# Reshaping a minibinder for a DUF5678 domain-containing protein

Our target is a DUF5678 domain-containing protein.

Target sequence: MSKEEIVKKNLDLHAEFMRYAFEHPGVFDQIPKGATLVILPDDEPELYKENLKVVEAQKAKGLPVVIVRMQVPKPVVPSLEVVGA

Starting minibinder: NNYYGVYLKREEDDFYLVVELEGQEFIFELDKNFRIVGRYYADPEKLSEEAARKINAFFDDLFGQ

Predicted structure:
């Protein structure tokens, strides 16, 4: 997975999180002042590991971190099956 | 210094989407509806013209610009 691909997938995650937060506005009130919010996608191990580096860097500075666990949004791909032929 | 990441940062009552790419930080200010209203670079003088163009086009495509 290229660095550009990792960034693109992360931006897709954040776009999905922002759509959720738009429908549930109290979510952002749960983020403490000065905190960093990092999304950890449970279904993308390589992306998970990269995002965890951000978490560890903020923790090493003694800064608060909010972790969002979610799955990478996936397109719906239908499959077709012909029956009774 | 070749790290990359995307995270959301809260400063007081303001929220910023931070993108770290190619050793540079791109900071996007968000409004109350979580729409991007500003773009900032940590050190724009160190960013090549080609890299800047790719990054801006990438964000414009992703956020509907």
């Amino acid at each position: 997975m290229s660095k550009e691909e990792i960034v693109k997938k992360n931006l897709d995650l954040h776009a999905e999180f922002m759509r959720y937060a738009f429908e549930h506005p109290g979510v952002f009130d749960q983020i403490p002042k000065g905190a960093t919010l990092v999304i950890l996608p449970d279904d993308e191990p390589e992306l998970y590991k990269e995002n965890l580096k951000v978490v560890e860097a903020q923790k090493a500075k003694g800064l608060p971190v909010v972790i969002v666990r979610m799955q990478v949004p996936k397109p719906v791909v239908p499959s077709l099956e012909v029956v009774g032929a | 210094n070749n790290y990359y990441g995307v995270y959301l940062k809260r400063e007081e009552d303001d929220f910023y989407l931070v993108v770290e790419l190619e050793g540079q930080e791109f900071i996007f200010e968000l409004d109350k509806n979580f729409r991007i209203v500003g773009r900032y670079y940590a050190d724009p003088e160190k960013l090549s013209e080609e890299a800047a163009r790719k990054i801006n086009a990438f964000f414009d495509d992703l956020f509907g610009q």

Every structure and every verdict on binding here comes from computation, not experiment.

## Step 1: Asn2Tyr/Lys9Thr

We begin with binder Asn2, a loop residue that grazes target Lys3, and binder Lys9, on the first strand, which hydrogen-bonds to target Thr36 and the Gly34 backbone.

The pair is predicted to be neutral, so the start remains the running best. Tyr2 finds no lasting partner, and Thr9 touches Thr36 without the hydrogen bonds, which suggests they contribute little.

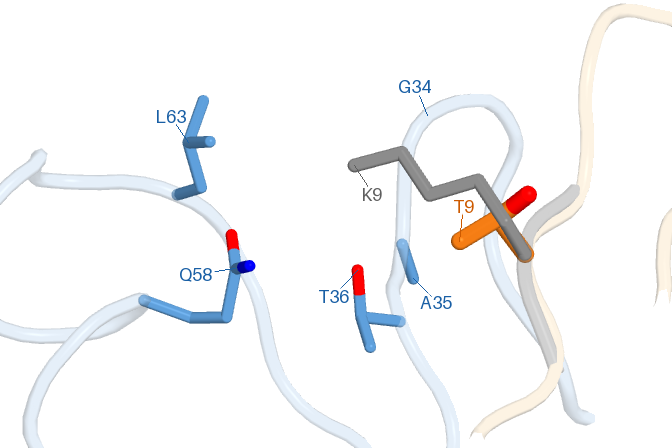
Lys9Thr near target Gly34 and Thr36, with the old side chain gray, the new one orange and target residues blue. Throughout, dashed lines are the polar contacts of just the one model drawn; some don't hold up in repeat predictions, and the text doesn't count them.

## Step 2: Phe58Leu/Asp61Glu

Now to the binder's helix, where Phe58 rests against target Val7, Lys8 and Leu11, while Asp61 has no regular contact.

The calculation favors this variant, and we keep both replacements. Leu58 retains Lys8 and Leu11, and Glu61 stays free. Elsewhere, binder Leu30 reaches target Met18, and binder Phe63 meets target His14 and Ala15. Perhaps the smaller leucine lets the helix settle, though we cannot separate the two replacements.

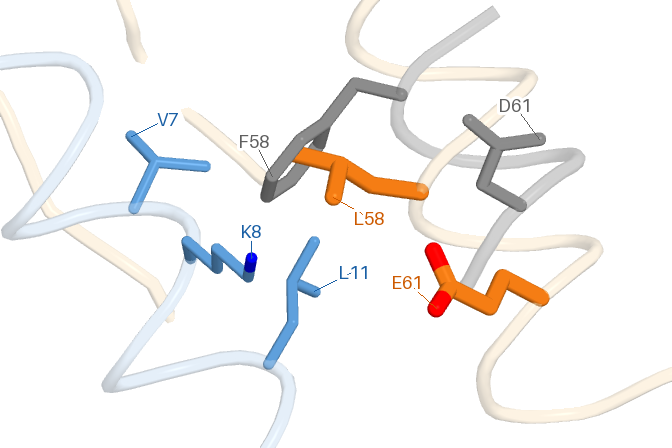
Phe58Leu/Asp61Glu with target Val7, Lys8 and Leu11.

## Step 3: Val6Ser/Lys9Ser

On the binder's first strand, Val6 sits among target Val7, Asn10 and His14, and Lys9 hydrogen-bonds to target Thr36.

We get a poorer predicted binder and set it aside. Ser6 keeps only Asn10, and Ser9 just brushes target Ala35 and Thr36. A hydroxyl may be costly in the partly nonpolar surroundings of position 6, but either serine could be responsible.

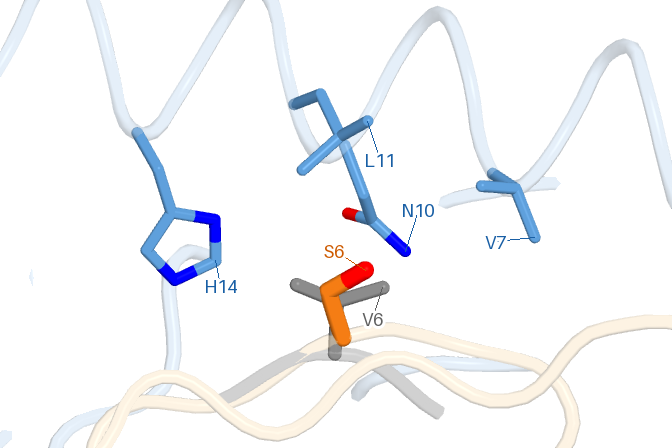
Val6Ser among target Val7, Asn10, Leu11 and His14.

## Step 4: Tyr4Phe

Binder Tyr4 lies in a loop against target Lys3. What happens when we remove its hydroxyl?

The predicted effect is negligible, and tyrosine stays. Phe4 keeps Lys3 and adds target Ile6, so the hydroxyl appears dispensable.

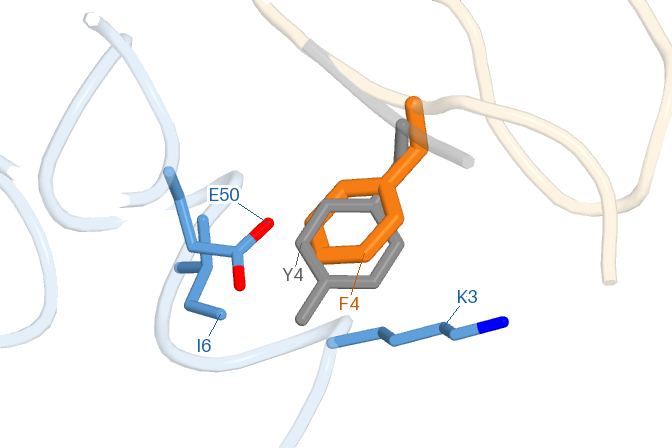
Tyr4Phe beside target Lys3 and Ile6.

## Step 5: Val6Ala

We return to binder Val6 and its target neighbors Val7, Asn10 and His14, this time trimming it to a methyl group.

This is predicted to be neutral, so we retain valine. Ala6 touches Asn10, its backbone hydrogen-bonds to His14, and binder Leu21 picks up target Val7. Those adjustments may offset the lost bulk.

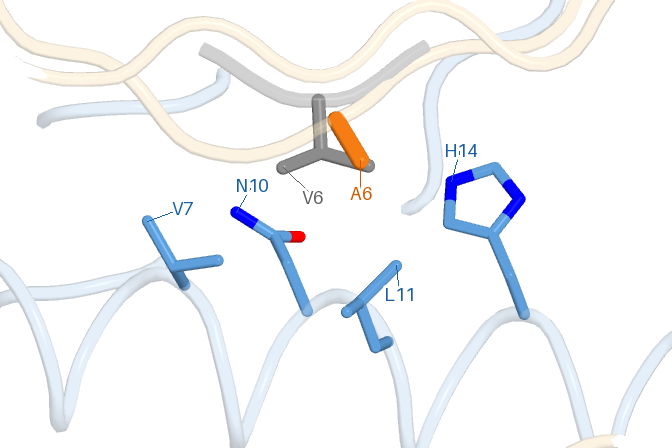
Val6Ala among target Val7, Asn10, Leu11 and His14.

## Step 6: Glu12Arg

Next comes a charge reversal. Glu12, in a binder loop, forms a salt bridge with target Lys33.

The calculation is indifferent, and the running best stands. Arg12 hardly meets Lys33, but binder Asp13 takes over the salt bridge, which probably cushions the change.

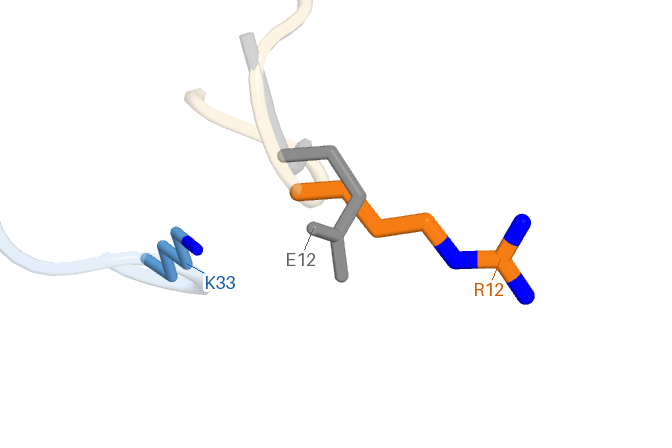
Glu12Arg next to target Lys33.

## Step 7: Leu21Phe

Leu21, on the binder's second strand, leans on target Lys3. Here it becomes an aromatic residue.

The replacement is predicted to boost binding, and we carry it forward. Phe21 spans target Lys3, Glu4 and Val7, while binder Phe63 gains target Leu11. The broad ring plausibly covers more of the target helix, including the hydrocarbon stems of its charged side chains.

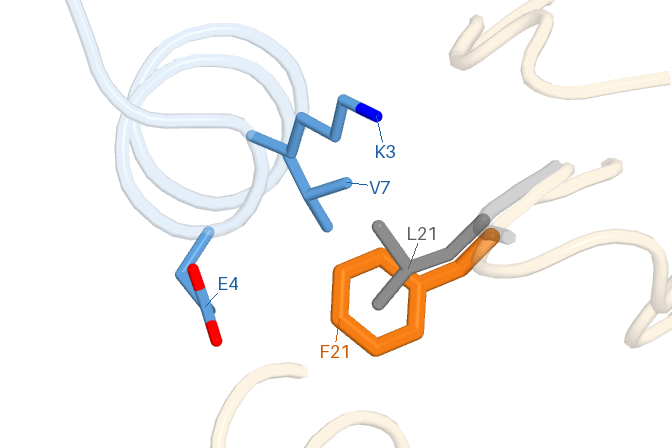
Leu21Phe with target Lys3, Glu4 and Val7.

## Step 8: Leu62Val

Back on the binder's helix, Leu62 contacts target Leu11 and Asp12. Valine is shorter and branches closer to the backbone.

The predicted effect is positive, giving a new running best. Val62 keeps both partners and adds target Lys8. Binder Ile55 and Leu58 now reach target Val7, and binder Glu61 reaches Lys8. Less bulk at one point seems to let the whole helix fit more closely.

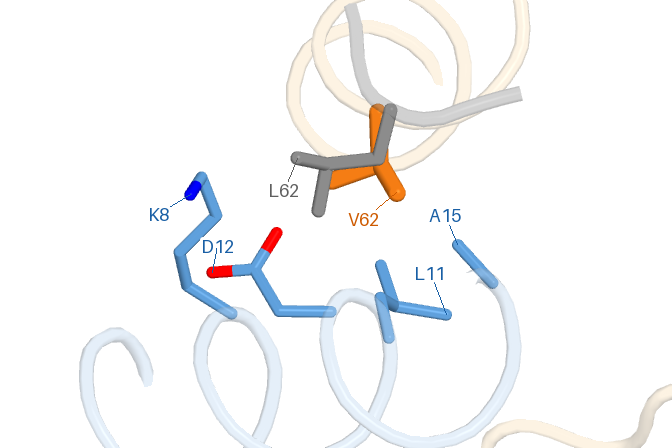
Leu62Val near target Lys8, Leu11 and Asp12.

## Step 9: Phe15Trp/Val19Ile

Two residues on the binder's second strand now grow. Phe15 lies against target Phe28 and Ile31, and Val19 against target Val7.

This variant is disfavored by the calculation, and we drop it. Trp15 keeps the same partners, while Ile19 moves to target Leu11. Among other rearrangements, binder Val6 loses Val7 and binder Arg10 loses Ile31. The added bulk may displace neighbors, but we cannot tell which replacement matters.

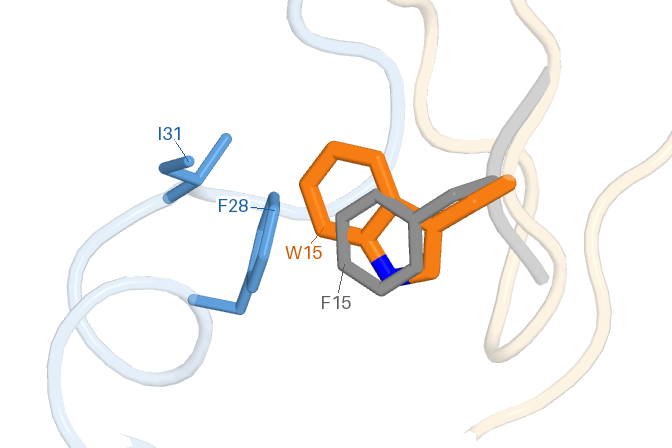
Phe15Trp beside target Phe28 and Ile31.

## Step 10: Tyr3Val/Leu8Lys

Binder Tyr3, in a loop, touches target Lys53. Binder Leu8 pairs its strand backbone with target Leu37 and also nestles against that residue.

Together the replacements are predicted to be deleterious, so neither stays. The binder shifts: Val3 lands among target Val7, Asn10, Leu11 and His14, while Lys8 loses the pairing and merely skims target Gly34. A charge at a nonpolar site is a likely cause, although Val3 may contribute.

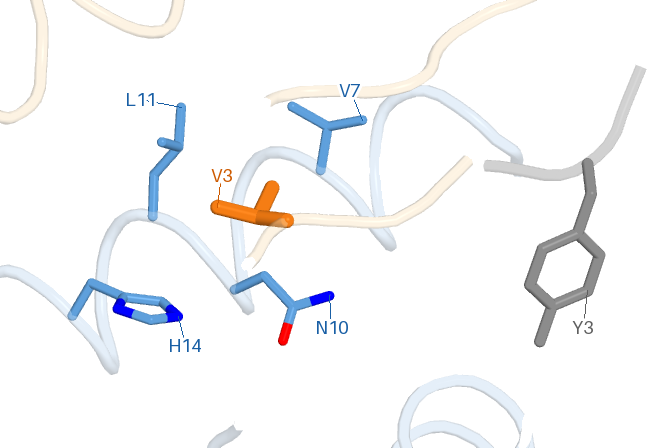
Tyr3Val near target Val7, Asn10, Leu11 and His14, with the old binder laid onto the new pose.

## Step 11: Asn33Val

Asn33, a polar residue in a binder loop, makes only glancing contact with target Phe22.

Predicted binding is about the same, and we keep asparagine. Val33 does settle against Phe22, while binder Leu17 gains target Met18 and binder Phe59 gains target Leu11. The contacts do not explain why no benefit follows.

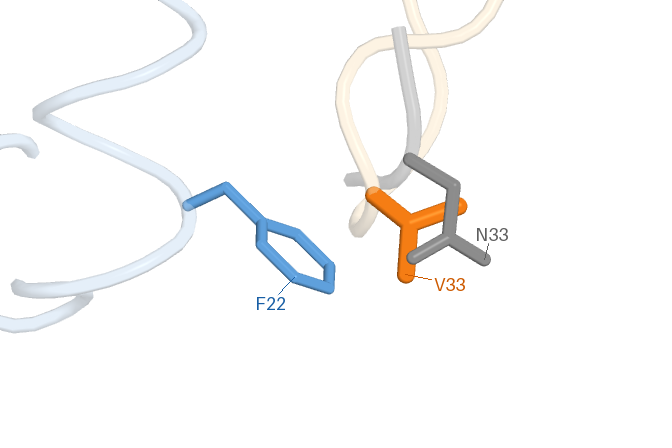
Asn33Val next to target Phe22.

## Step 12: Tyr4Ala/Phe59Ile

Here the binder gives up two rings: Tyr4, resting on target Lys3, and the helix residue Phe59, which scarcely reaches target Leu11.

The result is a better predicted binder and becomes the running best. Ala4 contacts target Lys3 and Ile6, and Ile59 sits against Leu11. Binder Val6 also gains Leu11, and the backbone of binder Asn2 hydrogen-bonds to Lys3. Smaller side chains may allow a closer approach, but the credit belongs to the pair.

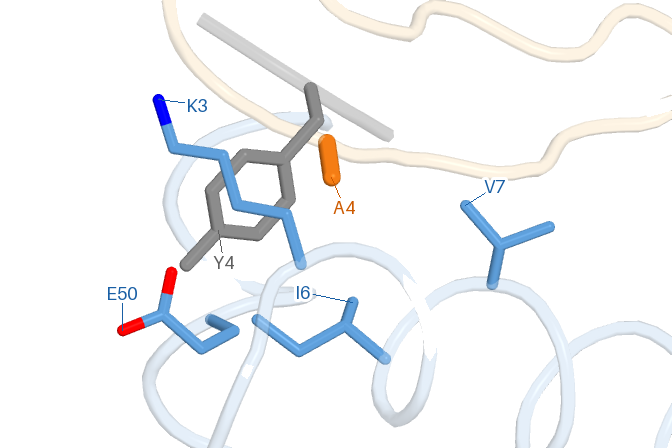
Tyr4Ala with target Lys3, Ile6 and Val7.

## Step 13: Leu8Pro/Leu17Arg

Binder Leu8 touches target Phe28 and Leu37 and shares backbone hydrogen bonding with the latter. On the binder's next strand, Leu17 meets target His14.

The predicted effect is strongly negative, and we discard both. The calculation cannot place the binder reliably, so we have no new contacts to read. Proline lacks the amide hydrogen used in strand pairing, and arginine may bury a charge. Either could disrupt the interface or the binder's fold.

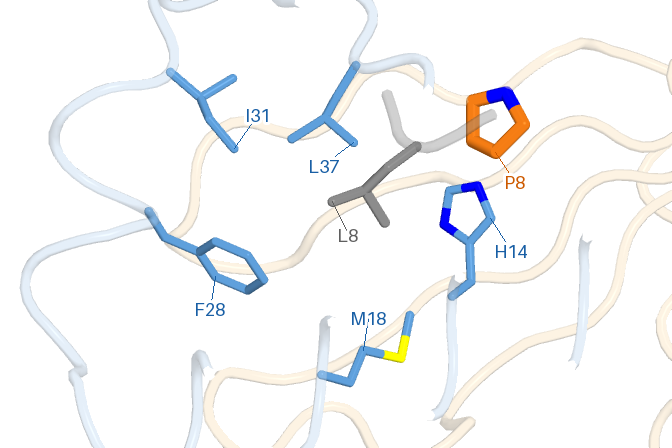
Leu8Pro laid onto the earlier design's pose, near target Phe28, Ile31 and Leu37.

## Step 14: Glu12Tyr/Phe34Tyr

Both positions lie in binder loops. Glu12 has its salt bridge to target Lys33, and Phe34 sits among target Met18, Ala21, Phe22 and Phe28.

The calculation shows no real preference, so neither is adopted. Tyr12 only grazes Lys33, while Tyr34 preserves its neighbors. Again the salt bridge looks optional, and the nonpolar patch apparently tolerates a hydroxyl on the ring.

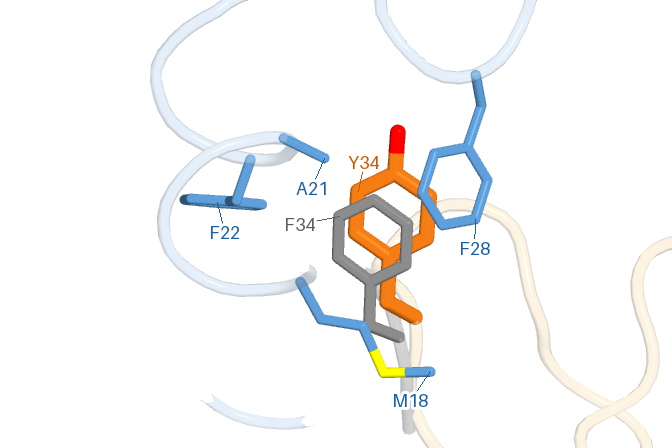
Phe34Tyr among target Met18, Ala21, Phe22 and Phe28.

## Step 15: Leu8Met

Now binder Leu8 changes alone. Recall that it lies against target Phe28 and Leu37, its backbone paired with Leu37.

Methionine is predicted to be neutral, and leucine remains. Met8 maintains those interactions and extends to target His14 and Met18. A nonpolar side chain that preserves the pairing seems sufficient, with little reward for extra reach.

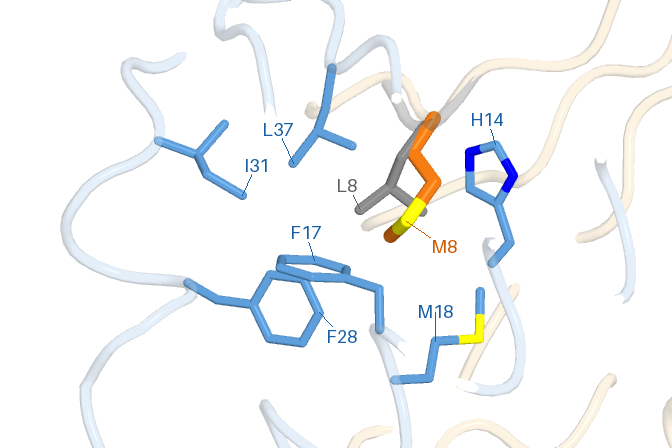
Leu8Met with target His14, Met18, Phe28 and Leu37.

## Step 16: Lys9Phe

Binder Lys9 lies along target Thr36, hydrogen-bonding to it and to the Gly34 backbone. What does a ring do here?

It leaves predicted binding essentially unchanged, and we stay with lysine. Phe9 rests on target Gly34 and Ala35 without those hydrogen bonds, which fits the tolerance we saw with threonine.

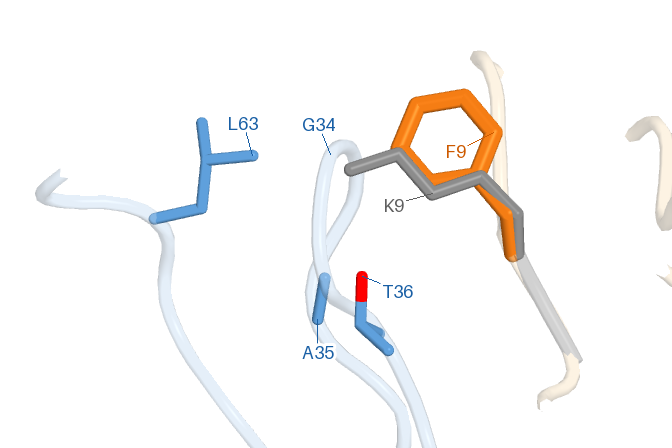
Lys9Phe near target Gly34, Ala35 and Thr36.

## What this target wants

The overall best is the design from step 12: NNYAGVYLKREEDDFYLVVEFEGQEFIFELDKNFRIVGRYYADPEKLSEEAARKINALIDEVFGQ

It carries Tyr4Ala/Leu21Phe/Phe58Leu/Phe59Ile/Asp61Glu/Leu62Val and is a far better predicted binder than the start, with a confidently modelled interface.

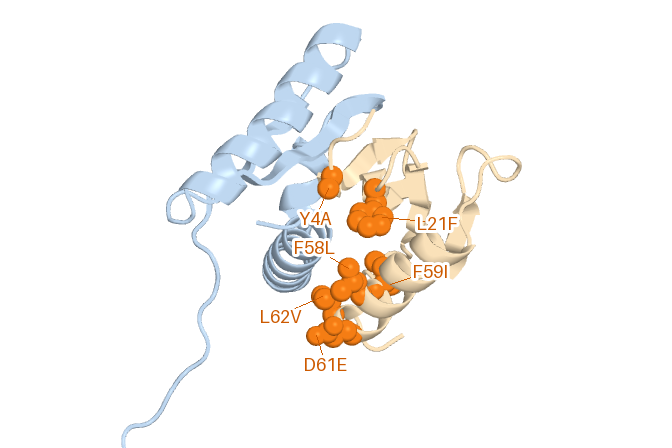
The final complex, with the target pale blue, the binder pale orange and side chains that differ from the start as orange spheres.

So what do the predictions favor? First, a binder strand paired with the target's: binder Leu8 meets the backbone of target Leu37, and binder Arg10 that of target Gly34 and Ala35. Leucine or methionine suits position 8. Nearby, binder rings at 15 and 34 cover the nonpolar patch around target Phe28.

Second, they favor a close hydrophobic fit along the target helix bearing Val7 and Leu11. That means phenylalanine at binder position 21 and valine at 62, each supported by a single replacement. Alanine at 4, leucine at 58 and isoleucine at 59 also belong to favored designs, though each arrived in a pair. Position 6 accepts valine or alanine, while the polar side-chain contacts at 9 and 12 appear negotiable.

Finally, the predictions argue against lysine or proline at binder position 8, arginine at 17, serines at both 6 and 9, and added bulk at both 15 and 19. All of those warnings come from paired replacements, so the individual blame is inferred. The favored binder keeps its strand paired and sizes each nonpolar side chain to the space available.